The binder covered a surface of the target, a DUF5615 domain-containing protein from an unclassified Nitrospira, formed mainly by a short helix and the loops around it. Valine, isoleucine and leucine side chains lay there among polar and charged ones. An 80-residue minibinder met this surface with its first and third helices.

Target sequence: MKFLLDAHLPRRLCTLLSERGHDAVHTLNLPTRNRTKDSVISQISVLEERVVVSKDSDFVYSHVLQGRPWKLLLIKTGNISAQDLIDLLGRHLSTIERVLQTHTLVEVDRSSVRPVI

Starting binder sequence: DELEKEMEKKLKEIGEEFDEVIDYLAEKTGDKEKIKKLREIVKESIEEFEKGGYDNFSESSLMALVEKILNLIRKEMKKN

A model of the two together, with the target as the first chain:
């Protein structure tokens, strides 16, 4: 599965995803790095069929109204350490992958993976 | 006049955003001819939209322009 991680997420999440056989791109590796606009992230998501991973709920609005990003994994954990986030996503990754095959908006909090759309 | 300025600003932003997308695609491919075609697609799509003039300017028409550009880029990327 292909992912595009928002600039505010730990780079180590890309390492986790790659170790699990996924193709993960971090926004800091894009030409404009942390200045990359949400619209550019969303356009790359559509063009390459990459699930956007982000804490930013503004992506929900554009996904619903414009179909961009292509798919969204929304992190709704509140404040969480990088290690705890990596552990959380590592525990749920098989469920997240399965749910993303049939849903385009999926939320993750500290206790659950929730298909929304 | 105020709406004309807004149209020019939005079209400039769309052009700049797609230039960033194409810069990303250029880093992944060595096909310079394809990248040149992609930049031409964006430029020509925006020019065609501008020829429609002020009467076609709206949020829905801008969304349609972006969708058209994305579809044309996807088609070009699939060519051998």
């Amino acid at each position: 599965m292909k992912f595009l991680l928002d600039a505010h997420l730990p780079r180590r999440l890309c390492t986790l995803l790659s170790e699990r056989g996924h193709d993960a791109v971090h926004t800091l590796n894009l030409p404009t790095r942390n200045r990359t606009k949400d619209s550019v992230i969303s356009q790359i998501s559509v063009l390459e069929e990459r699930v956007v991973v982000s804490k930013d709920s503004d992506f929900v609005y554009s996904h619903v109204l414009q179909g961009r990003p292509w798919k969204l994994l929304l992190i709704k954990t509140g404040n969480i350490s990088a290690q705890d986030l990596i552990d959380l996503l590592g525990r749920h990754l098989s469920t997240i992958e399965r749910v993303l095959q049939t849903h385009t908006l999926v939320e993750v909090d500290r206790s659950s993976v929730r298909p929304v759309i | 006049d105020e709406l004309e300025k807004e149209m020019e600003k939005k079209l400039k932003e769309i052009g700049e955003e797609f230039d960033e997308v194409i810069d990303y695609l250029a880093e992944k491919t060595g096909d310079k001819e394809k990248i040149k075609k992609l930049r031409e697609i964006v430029k020509e799509s925006i020019e065609e939209f501008e020829k429609g003039g002020y009467d076609n300017f709206s949020e829905s028409s801008l969304m349609a322009l972006v969708e058209k550009i994305l579809n044309l880029i996807r088609k070009e990327m699939k060519k051998n």

All structures and binding effects described here were predicted by computer, and none is an experimental finding. Each trial made one edit to the parent, meaning the best binder up to that point.

## Trial 1: position 74

In the arginine 74 to isoleucine variant, predicted binding was weaker than in the parent. On the binder's third helix, Arg74 had hydrogen bonded to the backbone of target Val46. Isoleucine, which has no polar group, rested against target Leu47 instead, and this apparently did not repay the lost bond. The edit was dropped.

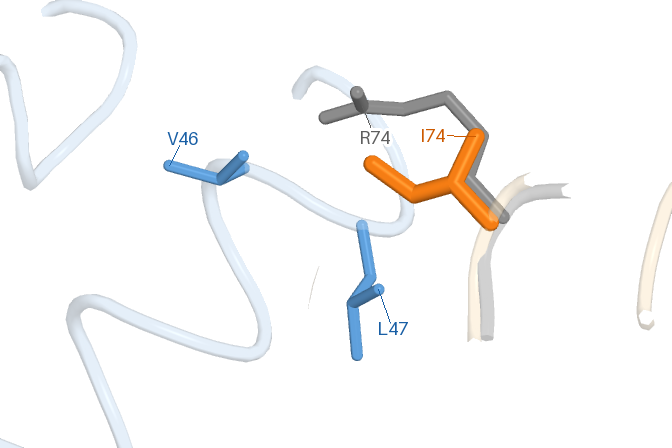
Arginine 74 to isoleucine near Val46 and Leu47, with the old side chain gray, the new one orange and target residues blue. Here and below, any dashes link polar atoms that lie close in one sampled model; the discussion ignores those that don't recur across predictions.

## Trial 2: position 18

Changing phenylalanine 18 to arginine greatly weakened predicted binding. Phe18, on the first helix, had lain against target Gln43. The variant could not be placed reliably on the target, so its contacts were unknown, but a flexible, charged chain was probably a poor substitute for a flat hydrophobic ring. Phe18 stayed.

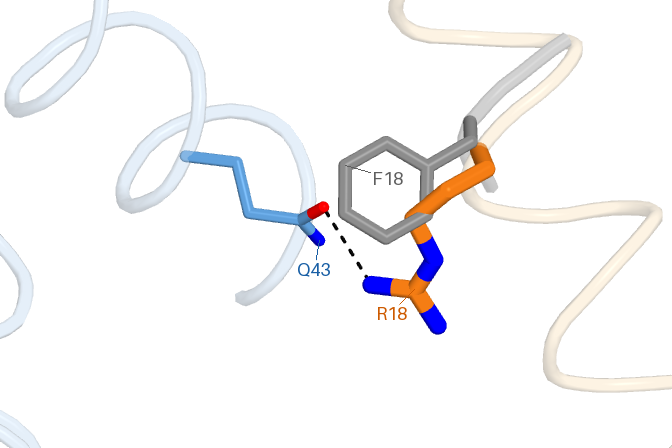
Phenylalanine 18 to arginine beside target Gln43.

## Trial 3: position 21

Predicted binding improved with valine 21 to threonine. Val21, on the first helix, had touched target Val40, Gln43 and Ile44, whereas Thr21 engaged only Gln43, both packing against it and hydrogen bonding to it. Threonine resembles valine with a hydroxyl in place of one methyl, and pairing that hydroxyl with the glutamine amide likely outweighed the lost hydrophobic contact. This variant became the parent.

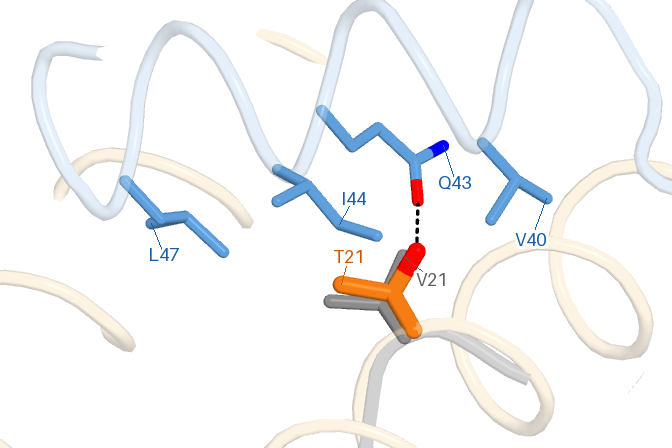
Valine 21 to threonine among target Val40, Gln43, Ile44 and Leu47.

## Trial 4: position 9

For the lysine 9 to arginine variant, the computed strength of binding persisted. Neither side chain made lasting contact with the target from this early part of the first helix, and both are positive, so the interface had little reason to change. The parent was kept.

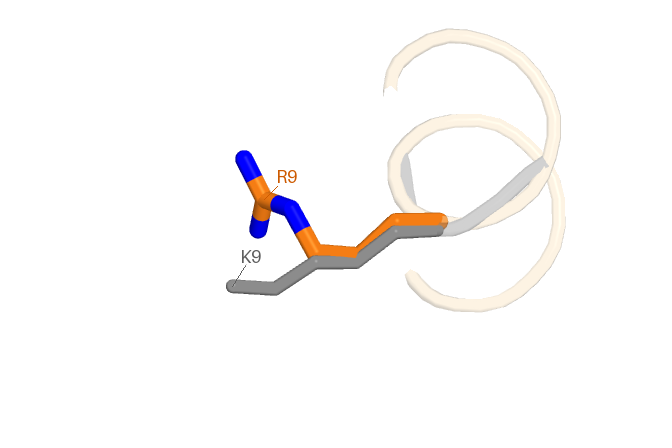
Lysine 9 to arginine, with no target residue near enough to be drawn.

## Trial 5: position 66

With valine 66 to isoleucine, modelled binding came out about equal to the parent's. The binder's Val66, on the third helix, had packed against target Arg68, while isoleucine only grazed it despite its extra carbon. The snugness of this contact seemed to matter little, and valine was retained.

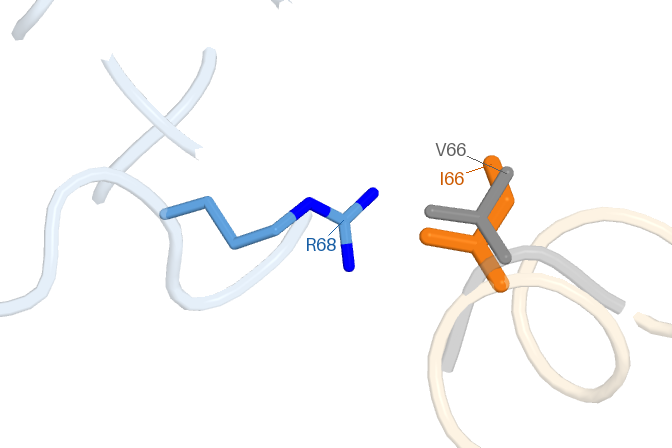
Valine 66 to isoleucine beside target Arg68.

## Trial 6: position 20

The glutamate 20 to isoleucine variant was predicted to gain affinity. In the parent, Glu20 on the first helix leaned on target Val40 without the hydrogen bond to target Thr32 that it had made at the start. Ile20 packed against both residues, and the binder's Leu25 also came to touch target Glu48. A branched hydrocarbon plausibly suited the methyl groups of Thr32 and Val40 better than an unpaired charge did. The edit was carried forward.

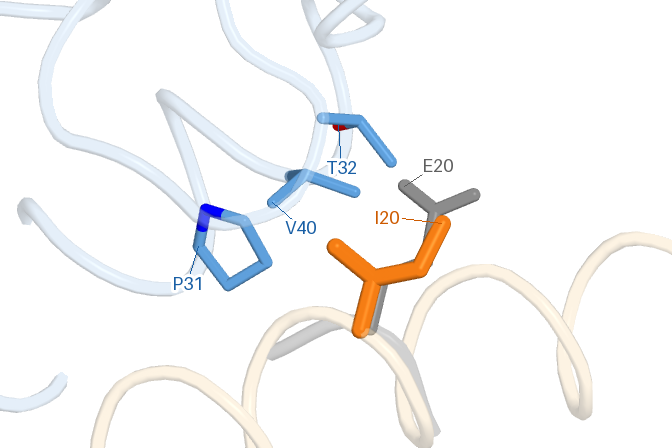
Glutamate 20 to isoleucine near target Pro31, Thr32 and Val40.

## Trial 7: position 74

In the arginine 74 to alanine variant, predicted binding was as strong as in the parent. By now Arg74 no longer made its hydrogen bond and merely brushed target Val46 and Leu47, and alanine just reached Leu47. Unlike in the first trial, there was seemingly little to lose. The parent stood.

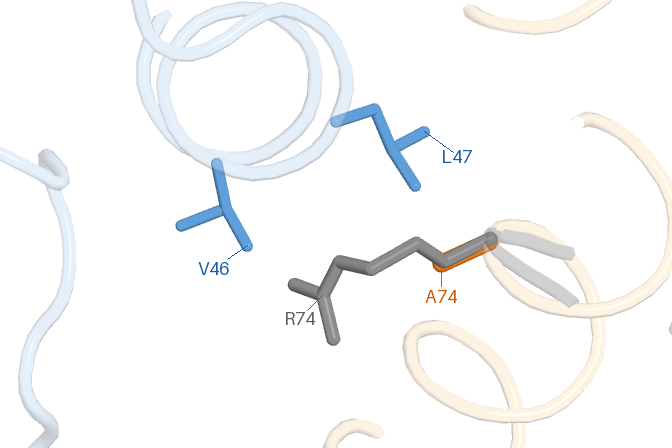
Arginine 74 to alanine near target Val46 and Leu47.

## Trial 8: position 63

The computed consequence of methionine 63 to asparagine was stronger binding. Met63, on the third helix, had packed against target Gln66. Asn63 kept that contact and added a hydrogen bond to target Arg68, whose guanidinium group is a good donor to an amide oxygen. This bond probably explained the gain, which came even though the binder's Leu25 and Leu70 lost contact with target Glu48 and Arg68, respectively. The variant became the parent.

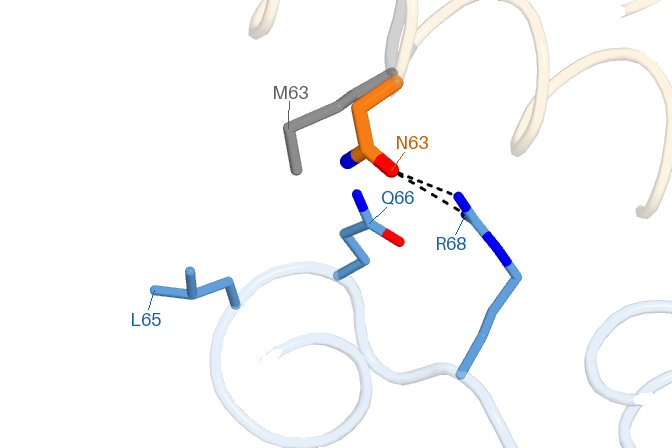
Methionine 63 to asparagine near target Leu65, Gln66 and Arg68.

## Trial 9: position 17

Predicted binding held with glutamate 17 to aspartate. From the first helix, Glu17 formed a salt bridge with target Lys37, hydrogen bonded to Ser39, and packed against Lys37 and Val40. The shorter aspartate preserved both polar bonds and the Val40 contact, although it gave up packing on Lys37 and the binder's Thr21 stopped packing against target Gln43. The carboxylate appeared to matter more than the chain length. Glu17 remained.

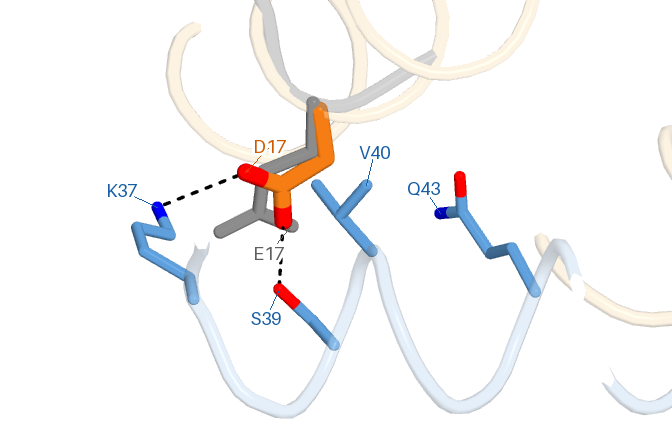
Glutamate 17 to aspartate among target Lys37, Ser39, Val40 and Gln43.

## Trial 10: position 67

For the glutamate 67 to asparagine variant, the expected strength of binding was essentially unchanged. Glu67, on the third helix, had a salt bridge with target Arg68, and asparagine replaced it with a hydrogen bond. A neutral partner evidently served about as well as a charged one. The edit was not adopted.

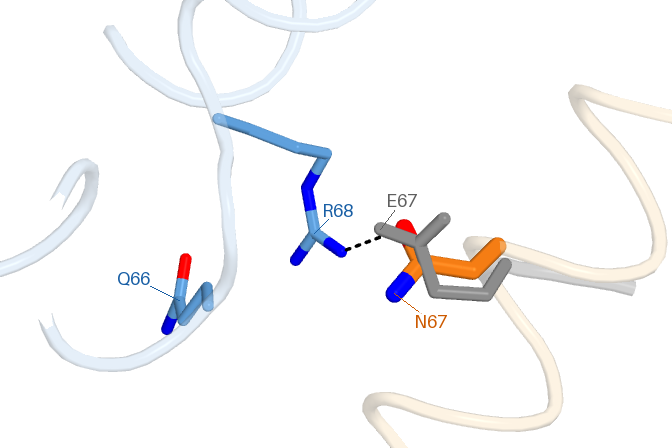
Glutamate 67 to asparagine near target Gln66 and Arg68.

## Trial 11: position 24

With tyrosine 24 to arginine, predicted binding came out far weaker than for the parent. Tyr24, on the first helix, had nestled against target Leu30, Pro31, Ile44 and Glu48 and hydrogen bonded to Glu48. No trustworthy bound arrangement emerged for the variant. Arginine might in principle pair with Glu48, but it presumably could not replace the ring in such hydrophobic surroundings. Tyr24 was kept.

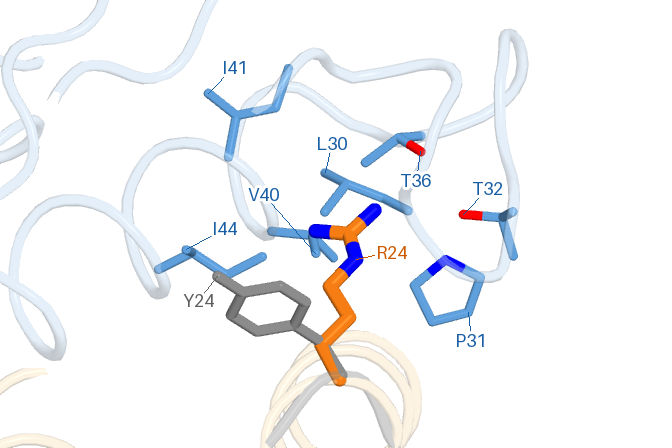
Tyrosine 24 to arginine, with the variant laid onto the parent's pose, near target Leu30, Pro31, Val40 and Ile44.

## Trial 12: position 17

The glutamate 17 to phenylalanine variant was predicted to lose much of its affinity. The ring lay against target Lys37, Ser39 and Val40 but could form neither glutamate's salt bridge nor its hydrogen bond. The binder's Thr21 also stopped packing against target Gln43, but that had been tolerated with aspartate, so the missing carboxylate was the likelier cause. The edit was discarded.

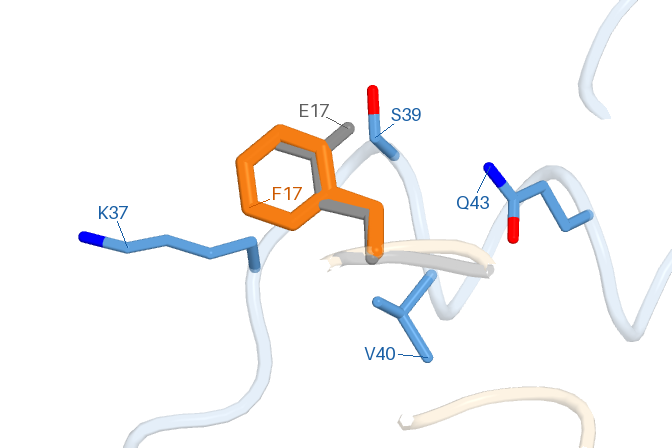
Glutamate 17 to phenylalanine among target Lys37, Ser39, Val40 and Gln43.

## Trial 13: position 74

When arginine 74 to alanine was tried on the parent that now carried Asn63, modelled binding again matched the parent's. Arginine's glancing contact with target Val46 and Leu47 gave way to a glancing contact with Leu47 alone, so the long side chain still seemed dispensable. The parent did not change.

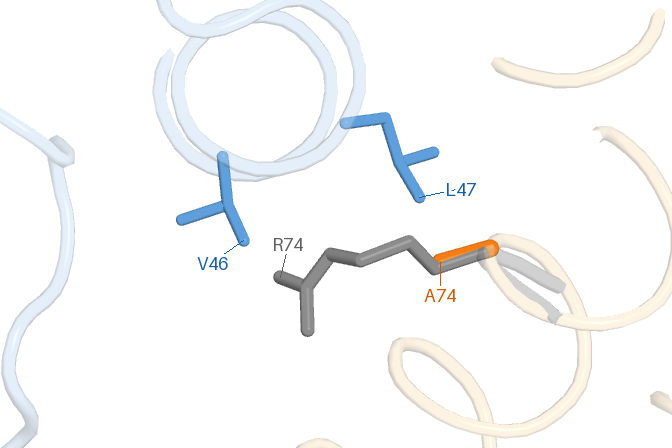
Arginine 74 to alanine beside target Val46 and Leu47.

## Trial 14: position 74

The predicted consequence of arginine 74 to valine was preserved binding. Like alanine, valine only skimmed target Leu47. That a branched hydrophobic residue was tolerated here suggested that isoleucine's earlier setback reflected the hydrogen bond Arg74 then made, although isoleucine's greater size could not be ruled out. Arg74 stayed.

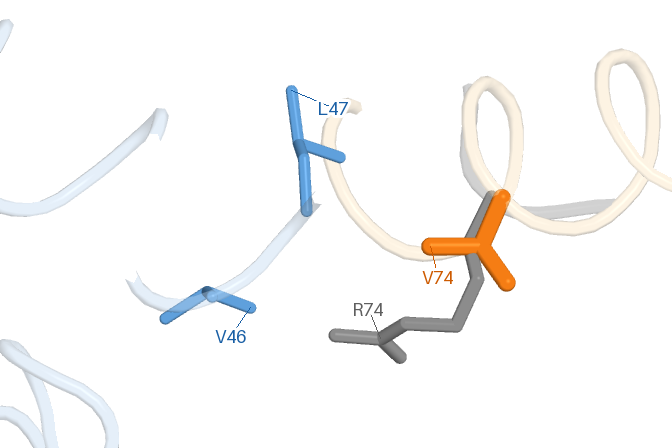
Arginine 74 to valine near target Val46 and Leu47.

## Trial 15: position 27

Computed binding held with glutamate 27 to leucine. Glu27, on the first helix, sat at the rim of the interface, just within reach of target Asn29 and Pro31. Leucine only grazed Pro31, probably burying too little surface to profit from being hydrophobic. The parent was retained.

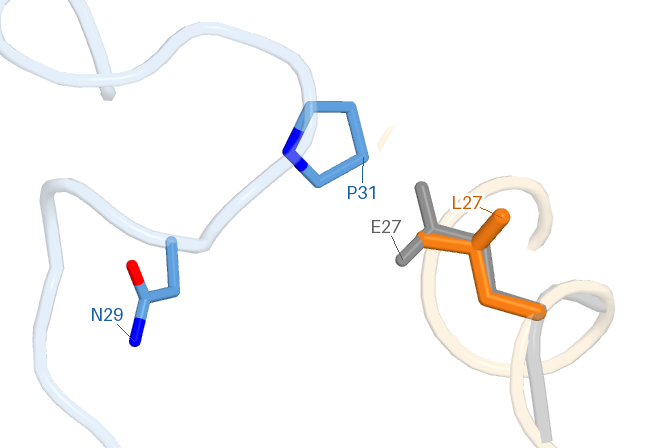
Glutamate 27 to leucine near target Asn29 and Pro31.

## Trial 16: position 67

For the glutamate 67 to glutamine variant, the predicted strength of binding persisted. The salt bridge with target Arg68 disappeared, leaving only faint contact with target Gln66 and Arg68. Since not even a hydrogen bond replaced it, the bridge probably contributed little, as is common for ion pairs exposed to water. Glu67 was kept.

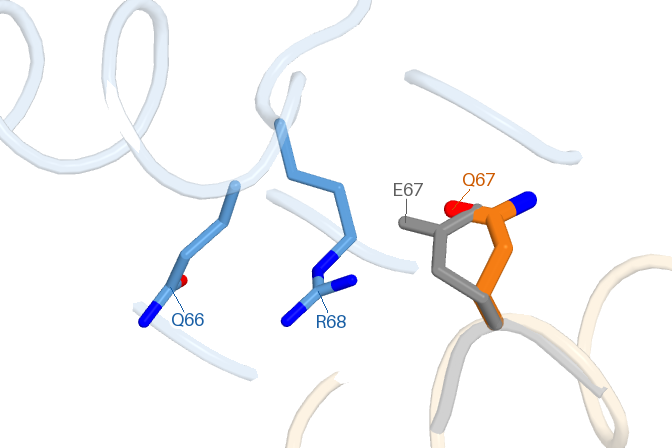
Glutamate 67 to glutamine near target Gln66 and Arg68.

## Trial 17: position 70

With leucine 70 to tyrosine, modelled binding came out much weaker than for the parent. Leu70, on the third helix, had fitted against target Gln43 and Leu47. Tyrosine reached these as well as Val46 and Arg68, and the binder's Leu25 regained target Glu48. However, the binder's Asn63 and Val66 lost their packing against target Gln66 and Arg68, respectively. The bulky ring may have propped the helix away from the target, so touching more residues need not mean a better fit. The edit was dropped.

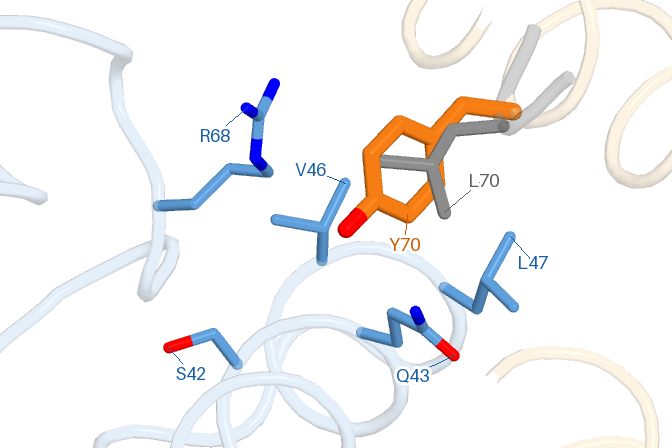
Leucine 70 to tyrosine among target Ser42, Gln43, Val46, Leu47 and Arg68.

## Trial 18: position 27

The glutamate 27 to aspartate variant was predicted to keep the parent's affinity. Aspartate lost the faint contact with target Asn29 and only brushed Pro31. Together with the leucine result, this suggested that neither charge nor length mattered much here. The parent was unchanged.

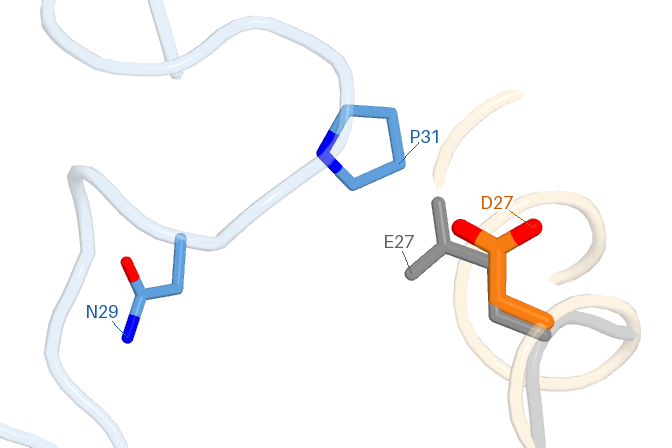
Glutamate 27 to aspartate near target Asn29 and Pro31.

## The resulting design

The best design came from trial 8 and combined valine 21 to threonine, glutamate 20 to isoleucine and methionine 63 to asparagine. It was predicted to bind far better than the starting binder, and its interface was modelled with confidence.

Final binder sequence: DELEKEMEKKLKEIGEEFDITIDYLAEKTGDKEKIKKLREIVKESIEEFEKGGYDNFSESSLNALVEKILNLIRKEMKKN

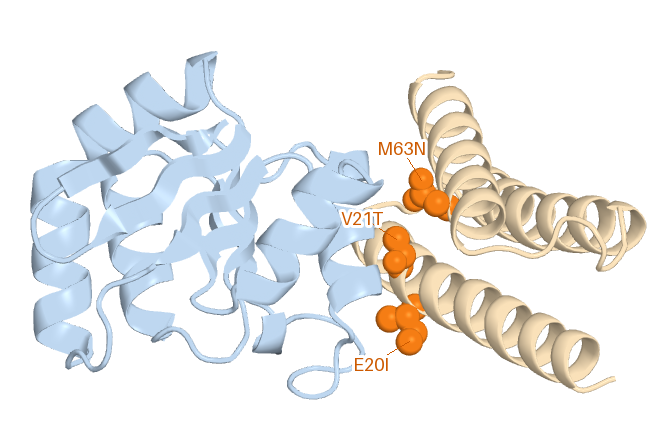
The whole final complex, with the target pale blue, the binder pale orange and the side chains that differ from the start as orange spheres.

## What this target asked of a binder

On the binder's first helix, the predictions favored an acidic residue at 17 for target Lys37 and Ser39, phenylalanine at 18 against Gln43, and tyrosine at 24 against Leu30, Pro31, Ile44 and Glu48. Between them, they favored hydrophobic isoleucine at 20 over Thr32 and Val40, and threonine's hydroxyl at 21 for Gln43. On the third helix, they favored a short amide at 63 to bond with target Arg68, and leucine at 70 against target Gln43 and Leu47.

Binder positions 9, 27, 66 and 67 tolerated the edits tried, as did 74 once its hydrogen bond had gone. The predictions argued against replacing the rings at 18 or 24 with arginine, trading the carboxylate at 17 or an intact hydrogen bond at 74 for hydrophobic contact, and crowding position 70 with a bulky ring.